The target was fatty acid-binding protein homolog 5-like from Enteropneusta, the acorn worms, and the sequence used may be one domain of the protein. The binder was a helical minibinder of 86 residues.

Target sequence: MASLAEFAGKWVFVKHENSEPLFAEMGIPDVAAKAMAAAKPSLEIYEDDGCWVLKEASQSSPKPHLEKFKLGEPTDILTMFGKRKIIATLEDGKLYTRGTTPGDDLVAVRELVGDQLVAKVTKNNVTGVCYFCRA

Starting binder sequence: MFEAVRELRRLFKRELAKAIRDKLRRASREEFARRFEEIAKYVTRRFEELRKSASPEERRLLDKVFEKGEAAFVKIYFEEVEGFNR

A model of the two together, with the target as the first chain:
């Protein structure tokens, strides 16, 4: 089972699966969803002052996406859809990120599979997958 | 000189100006997303109509204009949604 420290480091994009259907389910306009699906995001995970930081940068976005959290503690993050309250947990070696607001069904699951980080995001039973390898 | 290409350029200029003005008049993030989607669908539909009867050379130019216009619209979308977070 992976500890959260094993997720740490810099990760470079390998490929997407099912990203455009996921983005459509998230309410992203089609033209923007195409731009996001064509992007090659990078991911950096590190510890900062007792918190964990997940930083995602993409050429489709003017600013990197940041999630700063302690496992098990509700926290606010800023997304392209506004402020979102989440809880991050480590369950069976997988890093889950879930919304805590009623009706927020967006779930992210990150897992180490071999030498890759596999990020799965699910909205309304539509799952998109992004694969990363270490930089 | 290609009439369909001129029409598409004019369409993008007009609709981009609307999207910029909407940046200043947002009632909500959700309303902006809906209006942006409507504009993007309308421009795409007009592009497809213009392309349908165009010659191969005219289609090539229409495709370039559409790609550039789409990129501009996508840029405004991301800039505006970021603005709601401030």
């Amino acid at each position: 089972m992976a500890s959260l420290a094993e997720f740490a480091g810099k990760w470079v994009f390998v490929k997407h699966e099912n990203s455009e259907p996921l983005f459509a389910e998230m309410g992203i306009p089609d033209v923007a969803a195409k731009a996001m699906a064509a992007a090659k995001p990078s991911l950096e995970i590190y510890e900062d002052d007792g918190c964990w930081v997940l930083k995602e940068a993409s050429q489709s976005s003017p600013k990197p996406h940041l999630e700063k959290f302690k496992l098990g503690e509700p926290t606010d993050i800023l997304t392209m859809f506004g402020k979102r309250k989440i809880i991050a947990t480590l369950e069976d070696g997988k890093l889950y990120t879930r919304g805590t607001t009623p009706g927020d069904d967006l779930v992210a699951v990150r897992e180490l599979v071999g030498d890759q980080l596999v990020a799965k995001v699910t909205k309304n039973n539509v799952t998109g997958v992004c694969y990363f390898c270490r930089a | 000189m290609f009439e369909a290409v001129r029409e598409l350029r004019r369409l993008f200029k007009r609709e981009l100006a609307k999207a910029i003005r909407d940046k200043l008049r947002r009632a909500s993030r959700e309303e902006f997303a809906r209006r942006f989607e409507e504009i993007a669908k309308y421009v795409t539909r007009r592009f497809e109509e213009l392309r349908k009867s165009a010659s191969p050379e005219e289609r090539r130019l229409l495709d370039k204009v559409f790609e550039k216009g789409e990129a501009a619209f996508v840029k405004i979308y991301f800039e505006e949604v970021e603005g709601f977070n401030r």

The site comprised a helical stretch of the target (Asp30, Val31, Ala32, Lys34, Ala35 and Met36), loop residues Gly27, Pro29, Ser60, Pro62 and Lys63, and a segment running from Leu78 on a strand into the loop of Thr79, Met80, Phe81 and Gly82. The starting binder, which served as the first lead, faced it with helices 2 and 3. Every structure was modelled and every effect came from comparing predicted interfaces, so nothing here was measured.

## Variant 1: Arg29→Glu

With Arg29→Glu in helix 2, the binder was predicted to bind more weakly. Arg29 had hydrogen-bonded to the backbone of target Met80 and Phe81 and rested against Phe81, whereas the variant could not be placed reliably. Glutamate cannot donate hydrogen bonds to backbone carbonyls as arginine does, which probably contributed. The starting design remained the current lead.

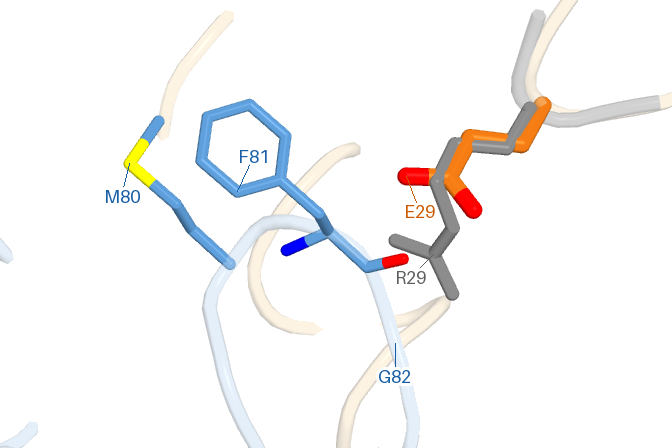
Arg29→Glu overlaid on the earlier pose near Met80, Phe81 and Gly82, with the old side chain gray, the new one orange and target residues blue. In every panel, a dashed line is a polar contact in that particular model; the discussion ignores those that don't recur across predictions.

## Variant 2: Glu37→Ile

Glu37→Ile, also in helix 2, gave a poorer predicted binder and was not kept. Glu37 had lain against target Pro29 and hydrogen-bonded to the backbone of Asp30, though its charge sat close to that of Asp30. No dependable pose emerged with isoleucine. It removed the like charge but also the ability to hydrogen-bond, suggesting that this position needed a polar tip.

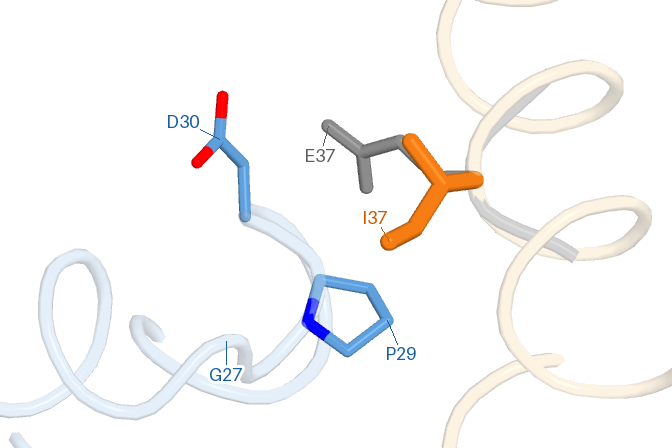
Glu37→Ile overlaid on the earlier pose beside target Gly27, Pro29 and Asp30.

## Variant 3: Glu37→Gln and Phe78→Leu

Together, Glu37→Gln and Phe78→Leu were predicted to be tolerated, with about the same result as the current lead. Neutral Gln37 kept the Pro29 contact and the backbone hydrogen bond, and it also packed against and hydrogen-bonded to Asp30 itself. In helix 3, Phe78 had reached target Ala32, Met36, Ser60 and Met80, but the smaller leucine retained only Ser60. Binder Val74 picked up a contact with Ala32. A gain at position 37 may have offset a loss at 78. Neither mutation was carried forward.

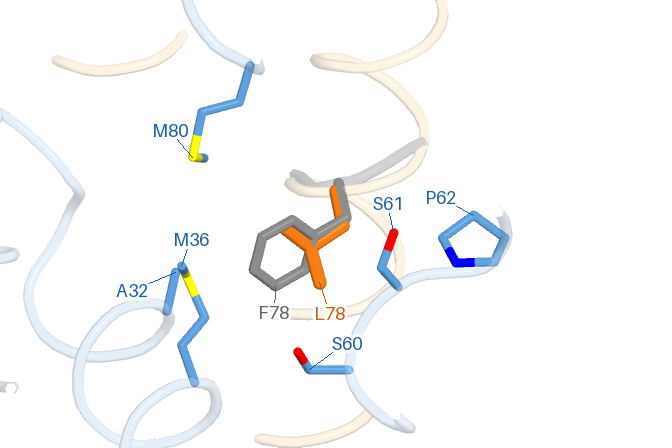
Phe78→Leu among target Ala32, Met36, Ser60, Pro62 and Met80.

## Variant 4: Ala40→Thr and Val74→Ala

The combination of Ala40→Thr and Val74→Ala was predicted to bind much more tightly. Ala40 in helix 2 had only grazed target Val31, and the larger threonine now packed against it. Position 74 in helix 3 still met Val31 as alanine, and binder Glu70 gained a salt bridge to target Lys34. Adding bulk on one helix while trimming the other may have seated the target helix better, although the two contributions could not be separated. This variant became the current lead.

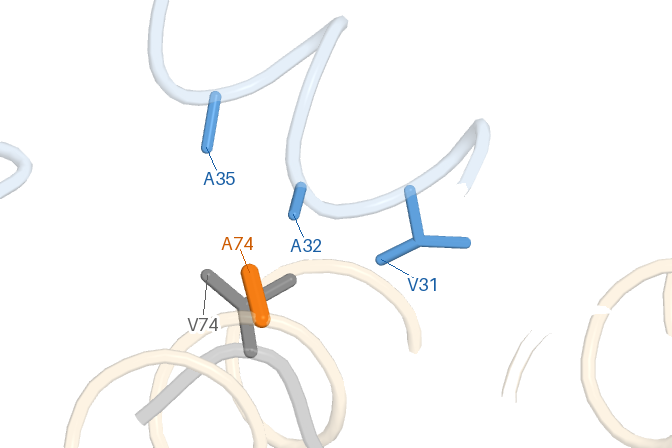
Val74→Ala next to target Val31, Ala32 and Ala35.

## Variant 5: Phe36→Leu and Glu70→Gln

Phe36→Leu with Glu70→Gln was predicted to destabilize the complex severely, and the pair was dropped. In the current lead, Phe36 of helix 2 lay against target Pro29, while Glu70 of helix 3 touched Val31 and paired with Lys34. The variant's position on the target was uncertain. Aromatic rings pack well against proline, and glutamine lacks the charge for a salt bridge, so either loss could have been responsible.

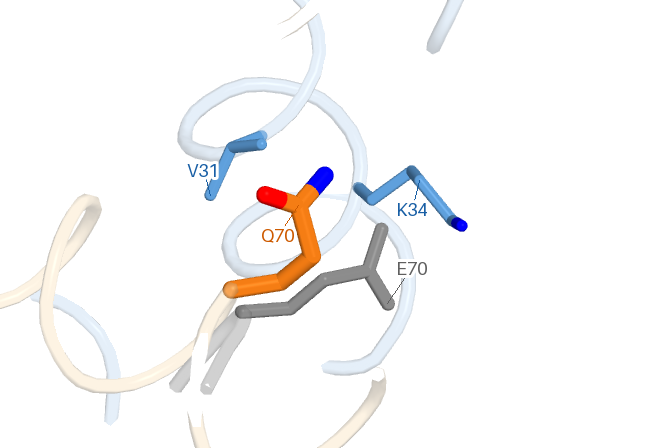
Glu70→Gln overlaid on the earlier pose near target Val31 and Lys34.

## Variant 6: Ala33→Pro and Tyr77→Leu

Introducing Ala33→Pro and Tyr77→Leu produced a far poorer predicted binder. Both original residues had touched target Pro29, and Tyr77 of helix 3 had also met Ala32. No trustworthy arrangement was found afterward. Proline may have distorted helix 2, and leucine may have covered less of the target than the aromatic ring. The current lead stood.

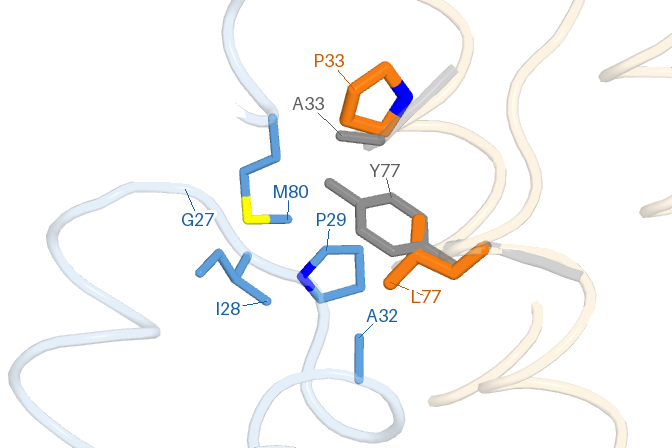
Ala33→Pro and Tyr77→Leu overlaid on the earlier pose around target Pro29, Ala32 and Met80.

## Variant 7: Arg29→Tyr and Glu37→Ser

Arg29→Tyr plus Glu37→Ser was predicted to be highly damaging and was set aside. Tyr29 still leaned on target Phe81, but it hydrogen-bonded to the backbone of Gly27 instead of Phe81. Ser37, probably too short to reach Pro29 and Asp30, made no consistent contact, and binder Ala74 lost its packing with Val31. New hydrogen bonds from binder Asn85 to the backbone of Met80 and Gly82 evidently did not compensate.

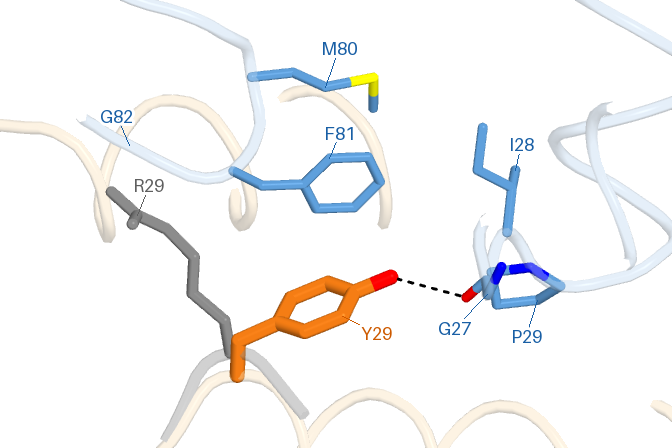
Arg29→Tyr near target Gly27, Pro29, Met80 and Phe81.

## Variant 8: Phe36→Lys

On its own, Phe36→Lys was predicted to weaken binding greatly. The ring that had covered target Pro29 gave way to a flexible, charged chain, and the binder no longer settled into a credible pose. This isolated position 36 as important, most likely because the nonpolar surface there suited a hydrophobic ring. Phe36 was retained.

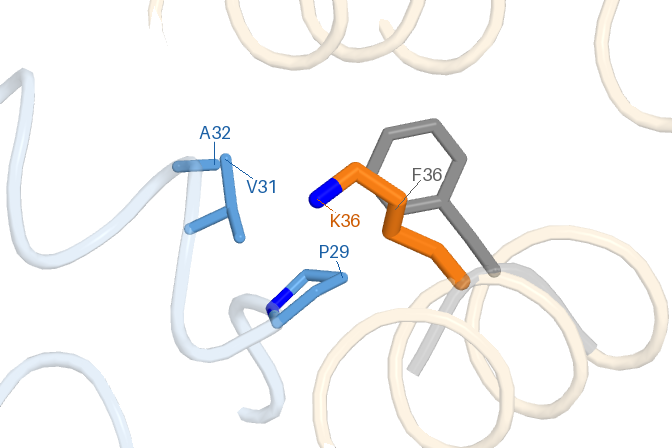
Phe36→Lys overlaid on the earlier pose by target Pro29, Val31 and Ala32.

## Variant 9: Lys41→Glu and Glu70→Lys

The charge reversals Lys41→Glu and Glu70→Lys made a much poorer predicted binder. Lys41 in helix 2 had been at the margin of target Asp30, and Glu70 had formed the salt bridge with Lys34. The variant could not be positioned with confidence. Each mutation would have put a like charge near its target neighbor, making repulsion a plausible cause. Both were discarded.

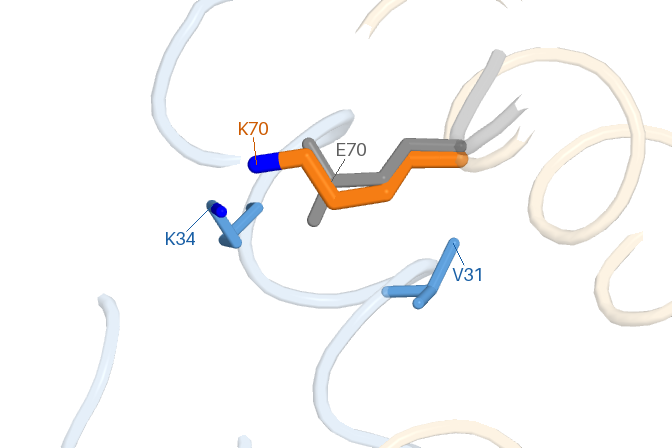
Glu70→Lys overlaid on the earlier pose facing target Val31 and Lys34.

## Variant 10: Glu70→Met and Val81→Asn

A large predicted loss of stability in the complex followed Glu70→Met and Val81→Asn. Methionine could not reproduce the ionic pairing of Glu70 with target Lys34, and asparagine put a polar group where Val81 of helix 3 had packed against Met80. With no reliable pose to inspect, either mismatch remained a possible explanation. The current lead was unchanged.

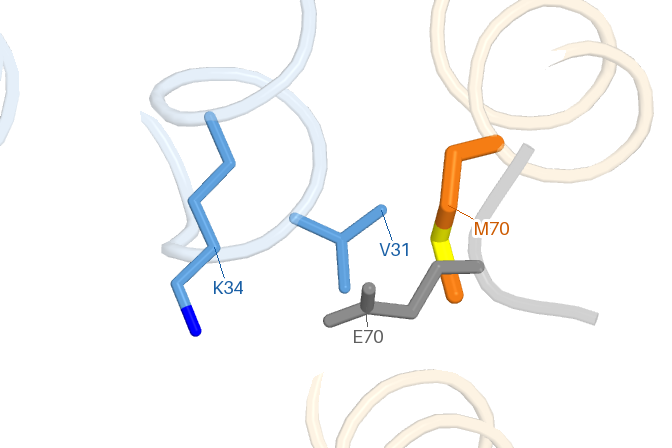
Glu70→Met beside target Val31 and Lys34.

## Variant 11: Phe36→Val and Phe66→Asp

The variant carrying Phe36→Val and Phe66→Asp was predicted to bind far more weakly and was not kept. Its placement was doubtful. Valine offered target Pro29 much less surface than Phe36 had, in line with the other replacements there. Phe66 in helix 3 had only brushed Lys34, so any harm from aspartate may have come through the binder's own packing.

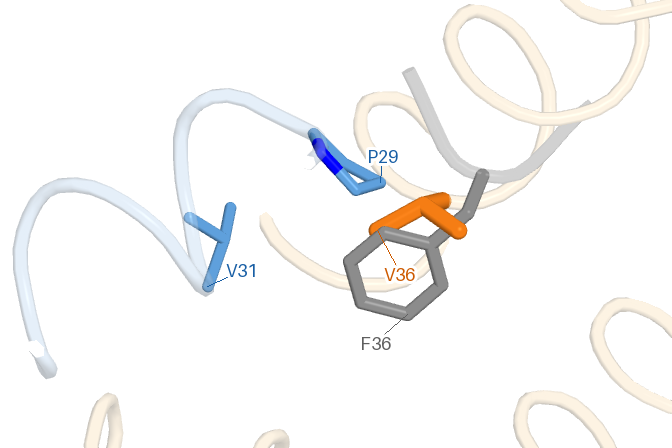
Phe36→Val near target Pro29 and Val31.

## Variant 12: Glu37→Asn and Lys41→Arg

Glu37→Asn together with Lys41→Arg was predicted to stabilize the complex. Asn37 preserved the packing on target Pro29 and the hydrogen bond to the Asp30 backbone while removing the nearby negative charge. Arg41 formed a salt bridge with Asp30, which lysine had scarcely reached. Both changes plausibly suited the same acidic residue, and neither could be credited alone. The pair was carried forward in the new current lead.

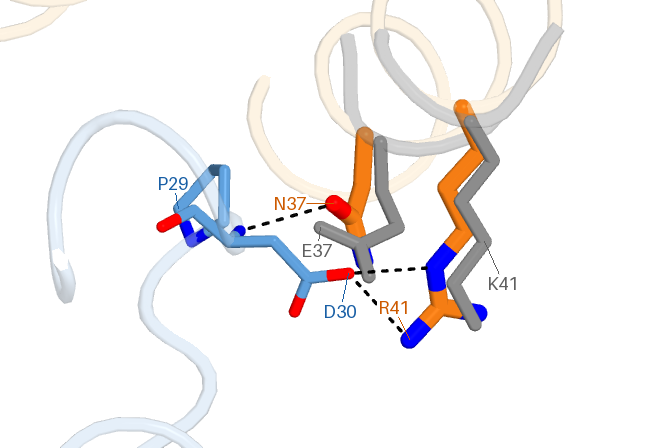
Glu37→Asn and Lys41→Arg alongside target Pro29 and Asp30.

## Variant 13: Asn85→Phe

Asn85→Phe, at the end of helix 3, was predicted to be strongly damaging. Asn85 had touched target Leu78 and hydrogen-bonded to the backbone of Thr79. Phenylalanine spread along the segment from Leu78 to Gly82, and binder Phe36 gained a contact with Val31, but the hydrogen bond was gone. Broader contact apparently could not replace a polar partner for the loop backbone. Asn85 stayed.

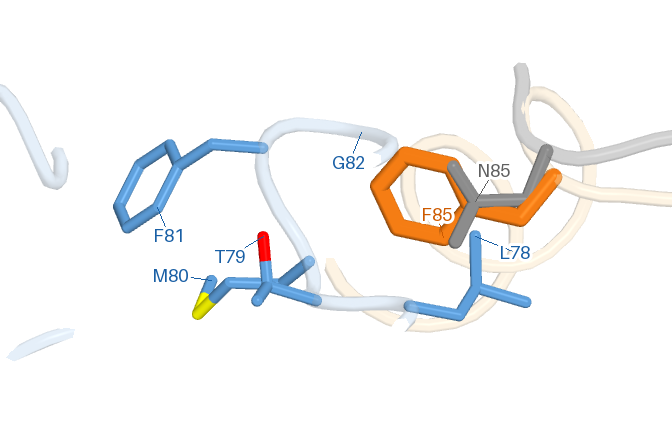
Asn85→Phe against target Leu78, Thr79, Met80, Phe81 and Gly82.

## Variant 14: Ala74→Phe

Ala74→Phe yielded a far poorer predicted binder. In the current lead, Ala74 only skimmed target Val31, Ala32 and Ala35. The new ring packed against Ala32 and Ala35, while binder Phe78 lost Ala32, Ala35 and Met36 and met Pro62 instead. Binder Asn85 gained a hydrogen bond to the Gly82 backbone. The added bulk seemed to have crowded Phe78 away from the target helix, and alanine was kept.

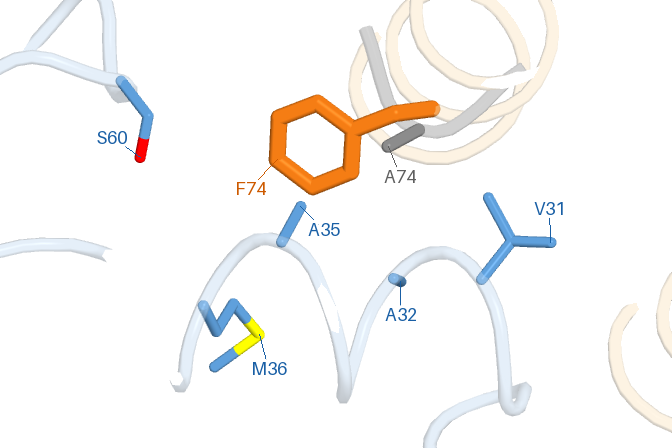
Ala74→Phe among target Val31, Ala32, Ala35, Met36 and Ser60.

## Variant 15: Tyr77→Phe

Tyr77→Phe was predicted to be tolerated, leaving binding essentially unchanged. The ring still packed on target Pro29 and Ala32, though the contact with Met80 disappeared. The hydroxyl therefore appeared dispensable. The current lead kept its tyrosine.

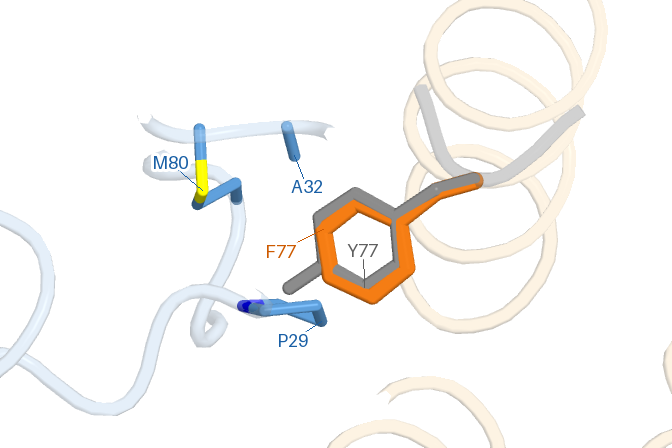
Tyr77→Phe near target Pro29, Ala32 and Met80.

## Variant 16: Phe73→Ala

Phe73→Ala in helix 3 was predicted to be advantageous, and the variant became the current lead. Both side chains made only glancing contact with target Val31. Elsewhere, binder Tyr77 lost its contact with Met80, and Phe78 lost Ala35. These contacts did not explain the improvement.

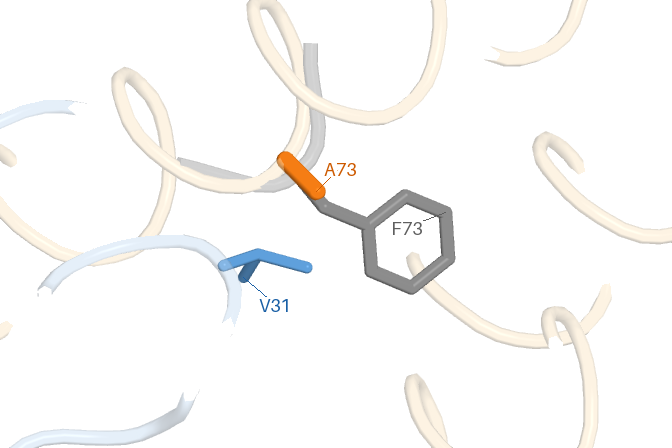
Phe73→Ala beside target Val31.

## Variant 17: Arg41→Lys and Asn85→Glu

With Arg41→Lys and Asn85→Glu, the binder was predicted to bind more weakly. Lys41 maintained the salt bridge to target Asp30, but Glu85 had no persistent contact, giving up both Leu78 and the hydrogen bond to Thr79. That made position 85 the likelier cause, though the mutations were not separated. Neither was adopted.

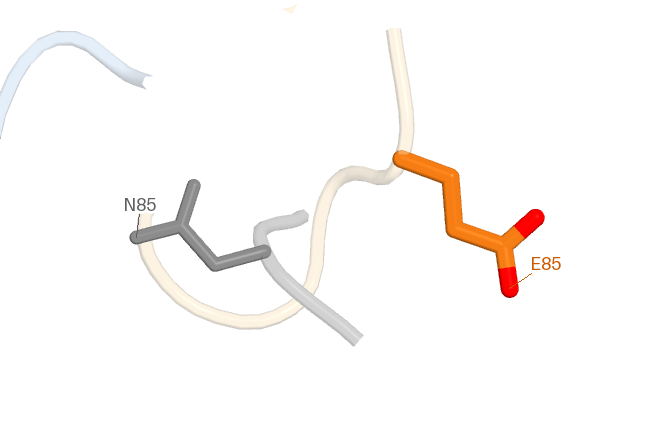
Asn85→Glu with the old binder overlaid on the new pose, where no target residue is close enough to be drawn.

## Final design

The best design was variant 16, carrying Glu37→Asn, Ala40→Thr, Lys41→Arg, Phe73→Ala and Val74→Ala. It was a far better predicted binder than the starting design, and its interface was modelled with confidence.

Final binder sequence: MFEAVRELRRLFKRELAKAIRDKLRRASREEFARRFNEITRYVTRRFEELRKSASPEERRLLDKVFEKGEAAAAKIYFEEVEGFNR

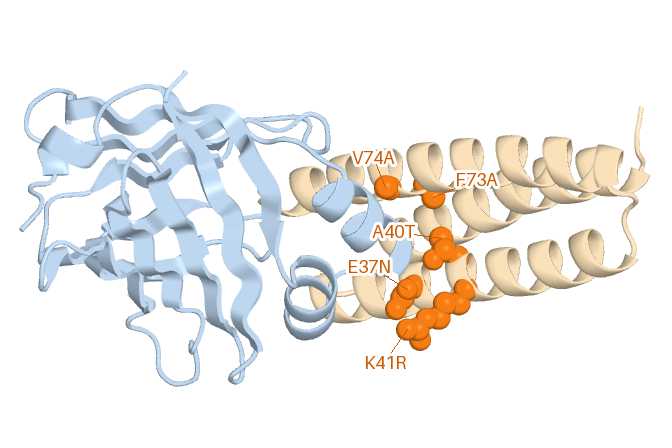
The whole final complex, with the target pale blue, the binder pale orange and side chains that differ from the start shown as orange spheres.

## What the target wanted

The predictions favored a nonpolar center. Binder Ala33, Phe36 and an aromatic ring at 77, either tyrosine or phenylalanine, enclosed target Pro29. Thr40 met Val31, Val81 met Met80, and Phe78 spanned Ala32, Met36, Ser60 and Met80, although leucine at 78 was tolerated alongside Gln37. Small side chains were favored at 73 and 74.

Around this center, the predictions favored matched polar partners: a neutral amide at 37 and a positive residue at 41 for target Asp30, Glu70 for Lys34, and Arg29 and Asn85 for the backbone of the loop from Thr79 to Phe81.

The clearest changes to avoid, each predicted to be damaging alone, were glutamate at 29, lysine at 36, isoleucine at 37 and phenylalanine at 74 or 85. Paired mutations also argued, less directly, against losing the negative charge at 70, shrinking the rings at 36 or 77, and placing proline at 33, an acid at 41 or a polar group at 81.